The binder covers a largely nonpolar surface of TeaD, a TRAP-T-associated universal stress protein from Saezia sanguinis. This surface takes in the target's C-terminal strand, a neighboring helix, the N-terminus and a patch along a second helix.

Target sequence: MFKKVLVPIDGSAPSTKARQAAVEVAKMFDIPIVALYVIEPLPYVGLAEVGVPDLAEYSSAVRAEASKVLEAVEAECKDQGVKCETVLVEAANVDQGILEQAESRDCNLIVMGTHGRRGINRLLMGSVARSVLGQSKVPVLVVP

Starting design, a 63-residue minibinder: MIYKWKDVIVSKNEITGTYQVLYKKDGEGEMKILETEEELEEFLKNYGYYYDVNKGEWVKAKQ

All structures and effects on binding described here come from prediction, and none from experiment. Each variant is made from the best design so far, called the reference, and compared with it. Substitutions always refer to the binder.

V8L/Y23K/E30V changes three strand residues that only graze the target, at M28, F29 and F2 respectively. The variant scores far below the starting design. It has no reliably predicted pose, so there are no new contacts to interpret, and no single substitution can be blamed.

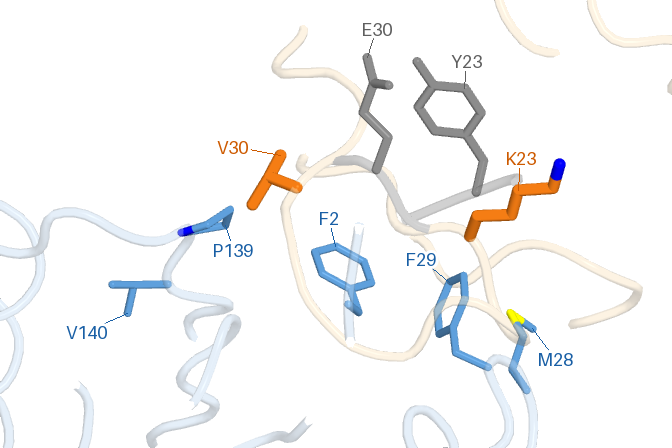
Y23K and E30V overlaid on the starting pose near target F2, M28 and F29, with old side chains gray, new ones orange and target residues blue. These views use one predicted model apiece and draw its polar contacts as dashes; the text counts only contacts that most of the models share.

In V8N/E14D/E30M, the binder's V8 and E30 are again replaced, along with E14, a loop residue resting on target P144. Computed binding goes down. The new residues touch the same partners as the old ones, so the contacts do not explain the drop.

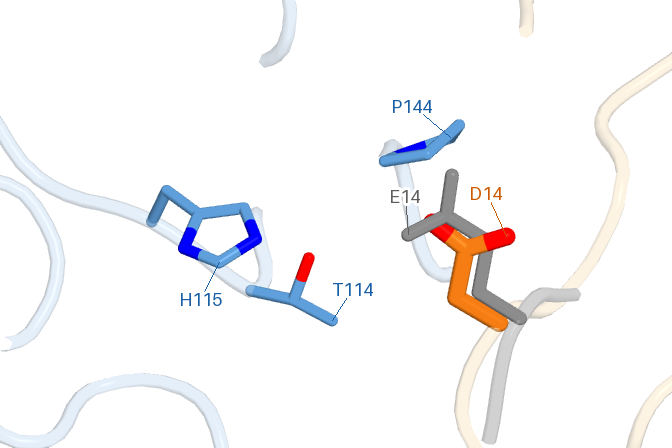
E14D with target T114, H115 and P144.

K4M replaces a first-strand lysine that lies against target E24 and M28 and forms a salt bridge with E24. The substitution is predicted to be helpful, and this variant becomes the reference. The methionine settles against Q20, A21 and E24 of the target helix. Nonpolar packing there may be worth more than an exposed salt bridge, even though a few contacts elsewhere are lost.

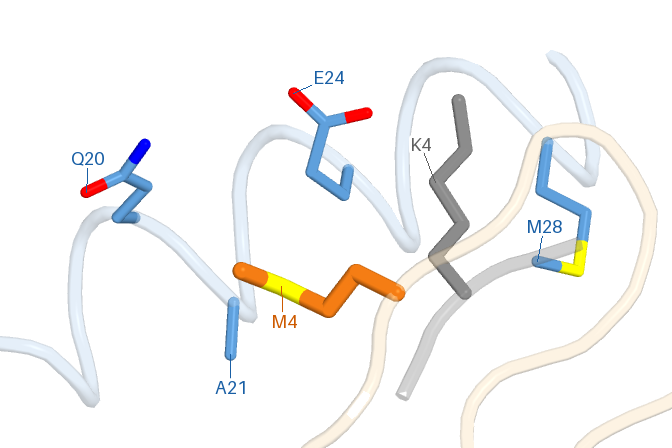
K4M with target Q20, A21, E24 and M28.

I2S/V8W/Y23M alters the binder's I2, which sits against target V143 and P144, together with V8 and Y23, which skim M28 and F29. It ranks much lower than the reference. The serine hardly reaches P144, the other two residues stay marginal, and binder L22 shifts from target L141 to V25. Losing the isoleucine's nonpolar bulk is a plausible cause, though it is not tested alone.

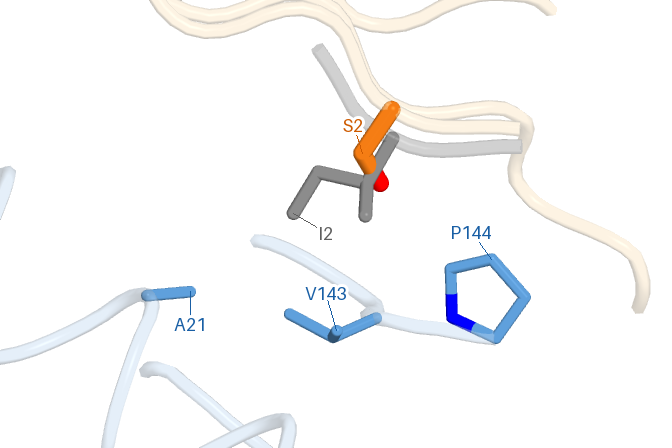
I2S with target A21, V143 and P144.

I9V/E30W/M31N involves the binder's I9, which lies on target E24, V25 and M28, its peripheral E30, and its M31, which covers target P139 and L141. Computed binding falls steeply. The valine touches target M28 and L141, the tryptophan finds M1, and the asparagine meets F2 and P139 but leaves L141. Binder S11 also loses its hydrogen bond to the target's V142 backbone. Shortening two packing side chains may unseat the binder, but the effects cannot be separated.

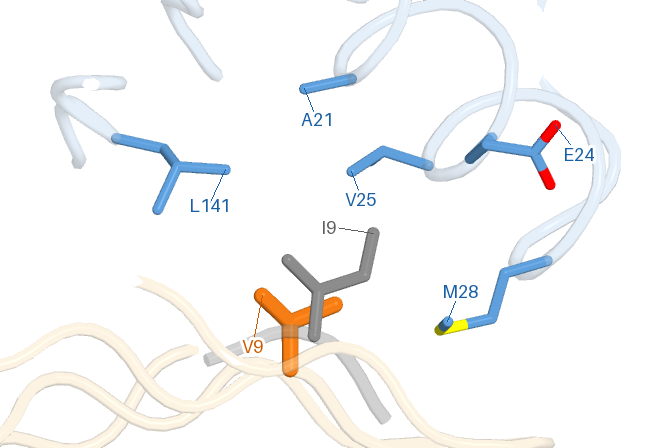
I9V with target A21, E24, V25, M28 and L141.

I9P on its own puts proline in place of the second-strand isoleucine facing target E24, V25 and M28. This is computed to be strongly unfavorable. Of those partners, only M28 remains. Proline has little reach and no backbone NH, so it probably both underfills the site and disturbs the strand.

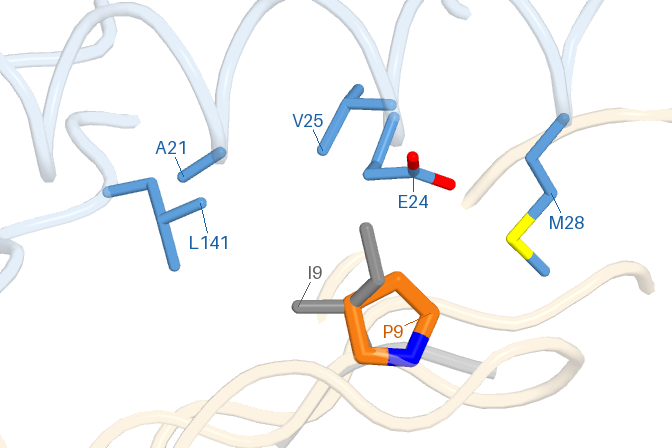
I9P with target A21, E24, V25, M28 and L141.

M31A trims the fourth-strand methionine that spans target P139 and L141 to a methyl group. The result scores well below the reference. The alanine touches target F2 and P139 but misses L141, just as the asparagine did. A long nonpolar side chain seems necessary to reach that leucine.

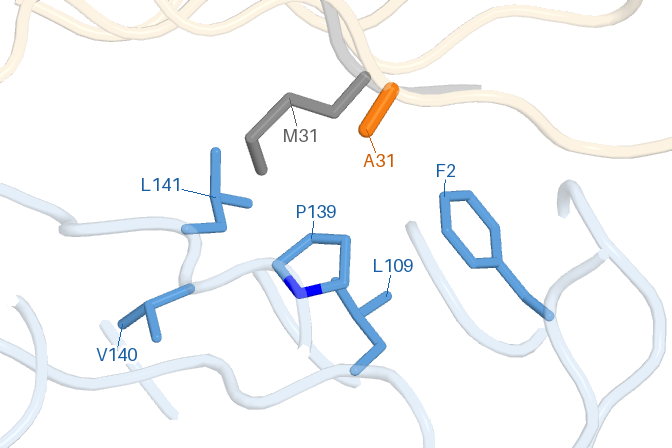
M31A with target F2, P139 and L141.

I9E puts an acid where the isoleucine meets E24, V25 and M28 of the target helix. It is predicted to be very harmful. The glutamate only brushes target M28 and L141, and the hydrogen bonds from binder S11 to target V142 and from binder Q20 to target V140 disappear. A carboxylate probably fits poorly on a greasy patch beside the target's own acidic E24.

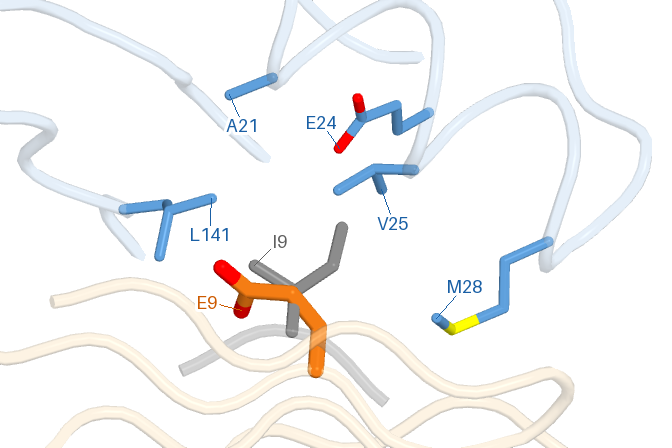
I9E with target E24, V25, M28 and L141.

N13L swaps the binder asparagine lying against target V142 for a nonpolar residue of similar size. The variant ranks lower. Leucine keeps the V142 contact, but nearby binder I15 loses target T114 and A129. The change may displace the loop that follows, with no new partner for the leucine to make up for it.

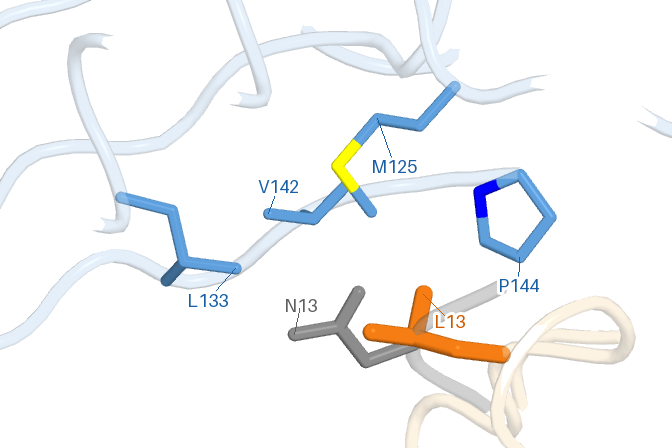
N13L with target M125, L133, V142 and P144.

Q20L replaces the binder's third-strand glutamine, which hydrogen-bonds to the backbone of target V140 and V142 and leans on L141. Computed binding goes down sharply. The leucine contacts target P139 and L141 but cannot form those hydrogen bonds. The likely lesson is that the exposed edge of a strand needs a polar partner, however hydrophobic its side chains are.

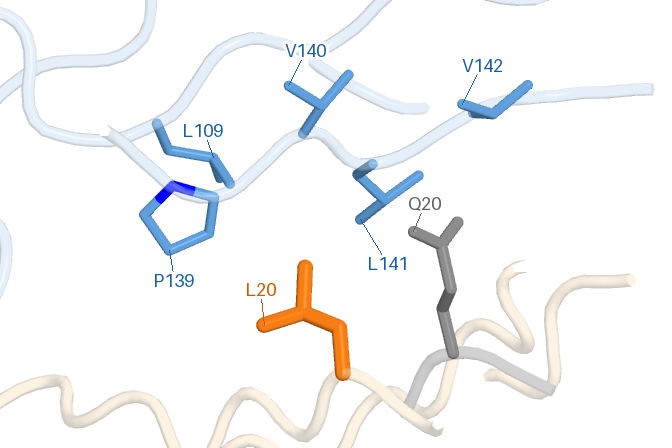
Q20L with target P139, V140, L141 and V142.

G29L adds a side chain to a binder glycine that lightly touches target M1, F2 and F29. It scores far below the reference. The leucine packs against target F29 and L109, while binder L22 loses target F2 and binder K24 loses its hydrogen bond to the target's M28 backbone. A side chain here may crowd out neighboring contacts, or the binder's backbone may need glycine's flexibility.

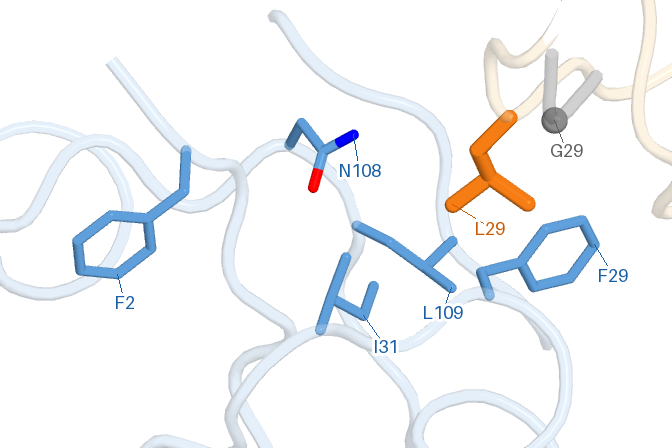
G29L with target F2, F29 and L109.

V8M/I9M/E30V combines a change at the binder's I9, which faces target E24, V25 and M28, with changes at V8 and E30, which graze M28 and F2. Computed binding goes up, and this variant is the new reference. Binder M9 lies against target A21, E24 and V25, while M8 and V30 remain marginal. Binder E14 regains target P144, and binder K24 gives up its hydrogen bond to target M28. A longer, flexible nonpolar residue at position 9 may fit the helix better, which would agree with the valine, proline and glutamate results, but no variant isolates it.

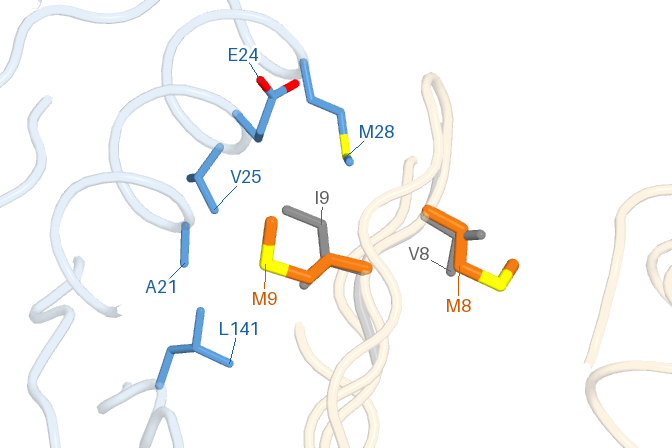
I9M and V8M with target A21, E24, V25 and M28.

G17E changes a third-strand glycine that has no lasting contact with the target. It is predicted to be harmless, scoring about level with the reference, and is not carried forward. The glutamate also stays clear of the target, which probably explains the tolerance, although binder E14 slips off target P144.

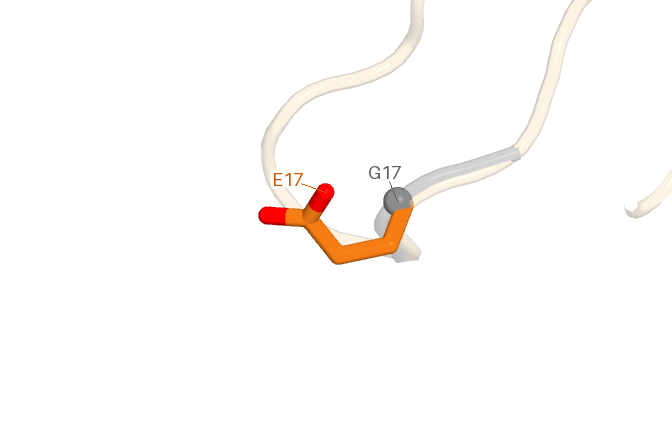
G17E, with no target residue close enough to be drawn.

Y23E replaces a binder tyrosine that just brushes target M28 and F29. The substitution is computed to be unfavorable. The glutamate only skims F29, and the adjacent binder L22 moves from target L141 to V25, as in the variant containing Y23M. The tyrosine may help hold its strand in position, since every variant lacking it ranks lower.

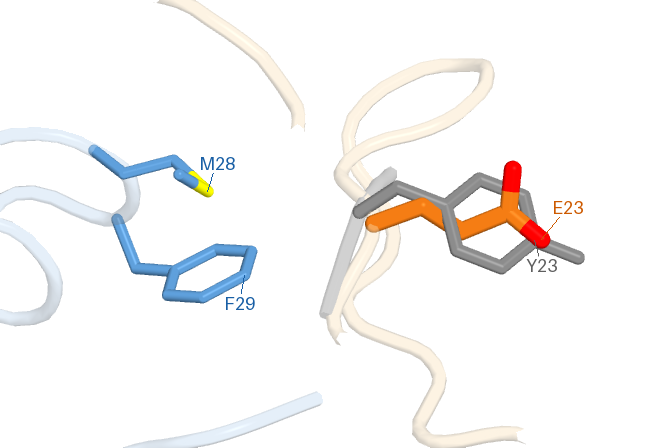
Y23E with target M28 and F29.

K6L/D7N/G29N alters two binder loop residues that graze target M28, plus the glycine near target M1, F2 and F29. It scores below the reference. The loop residues stay marginal, while binder N29 contacts target F2 and F29 and hydrogen-bonds to the latter's backbone. However, binder Q20 loses its bond to target V140, L22 loses target F2, and M31 loses target P139. This resembles the displacement seen with G29L, though the loop substitutions may contribute.

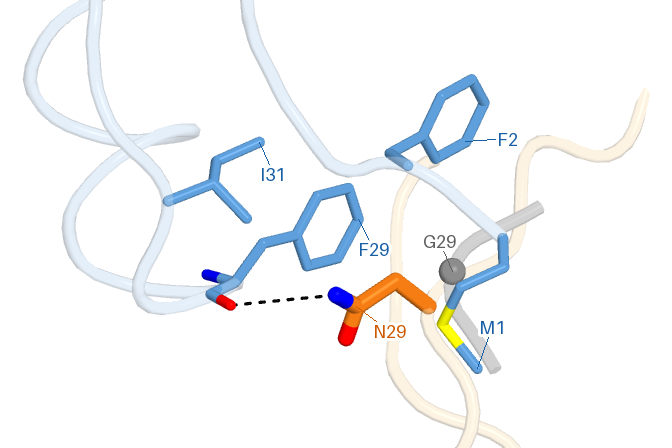
G29N with target M1, F2 and F29.

S11N enlarges the binder serine that hydrogen-bonds to the backbone of target V142. The variant ranks lower than the reference. The asparagine keeps that bond and adds contact with target L141, but binder I2 loses target P144 and binder M4 loses target Q20 and A21. The extra bulk probably nudges the first strand away from the target.

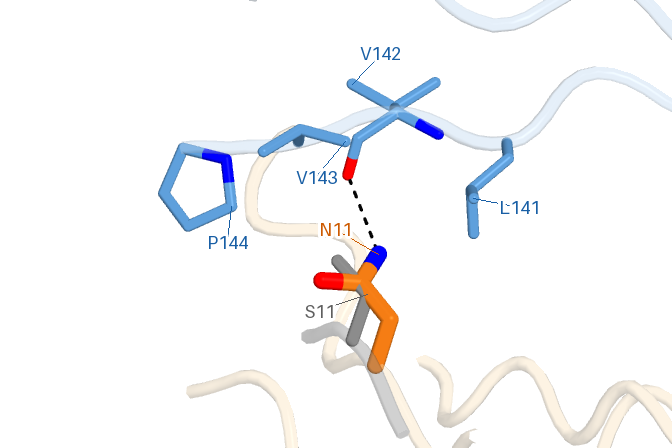
S11N with target L141, V142, V143 and P144.

The best design overall carries K4M/V8M/I9M/E30V. It scores far above the starting design, and its interface is predicted with confidence.

Final design: MIYMWKDMMVSKNEITGTYQVLYKKDGEGVMKILETEEELEEFLKNYGYYYDVNKGEWVKAKQ

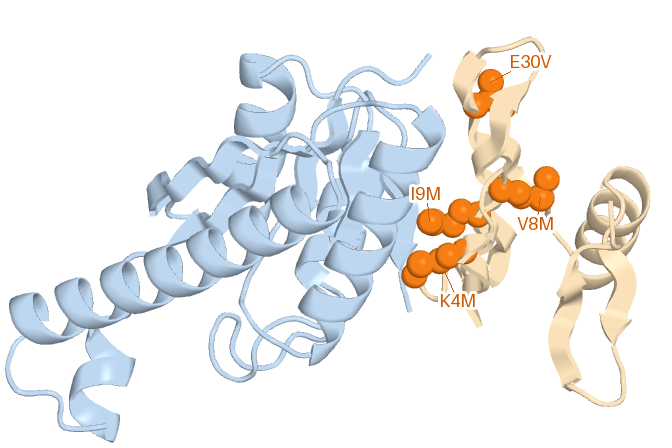
The final complex, with the target pale blue, the binder pale orange and the side chains that differ from the start as orange spheres.

Against this target, the predictions favor a binder that meets the backbone of the C-terminal strand with polar groups and covers the surrounding side chains with nonpolar ones. Binder Q20 supplies hydrogen bonds to target V140 and V142, and the small S11 also bonds to V142, with N13 preferred to leucine alongside. On the target helix around A21, E24 and V25, methionine is favored over lysine at binder position 4, and the best design has methionine at position 9 too. Binder M31 provides the length to reach target L141. In the final model, binder I2 covers target V143 and P144, I15 covers T114, A129, R130 and L133, and L22 covers F2, F29 and L141, though none of these three is tested alone.

The predictions argue against proline or an acid at binder position 9, a short residue at 31, a purely nonpolar one at 20, and added bulk at 11 or 29. They also favor keeping Y23 despite its light contact. New contacts at one position tend not to pay when they pull established ones away from the target.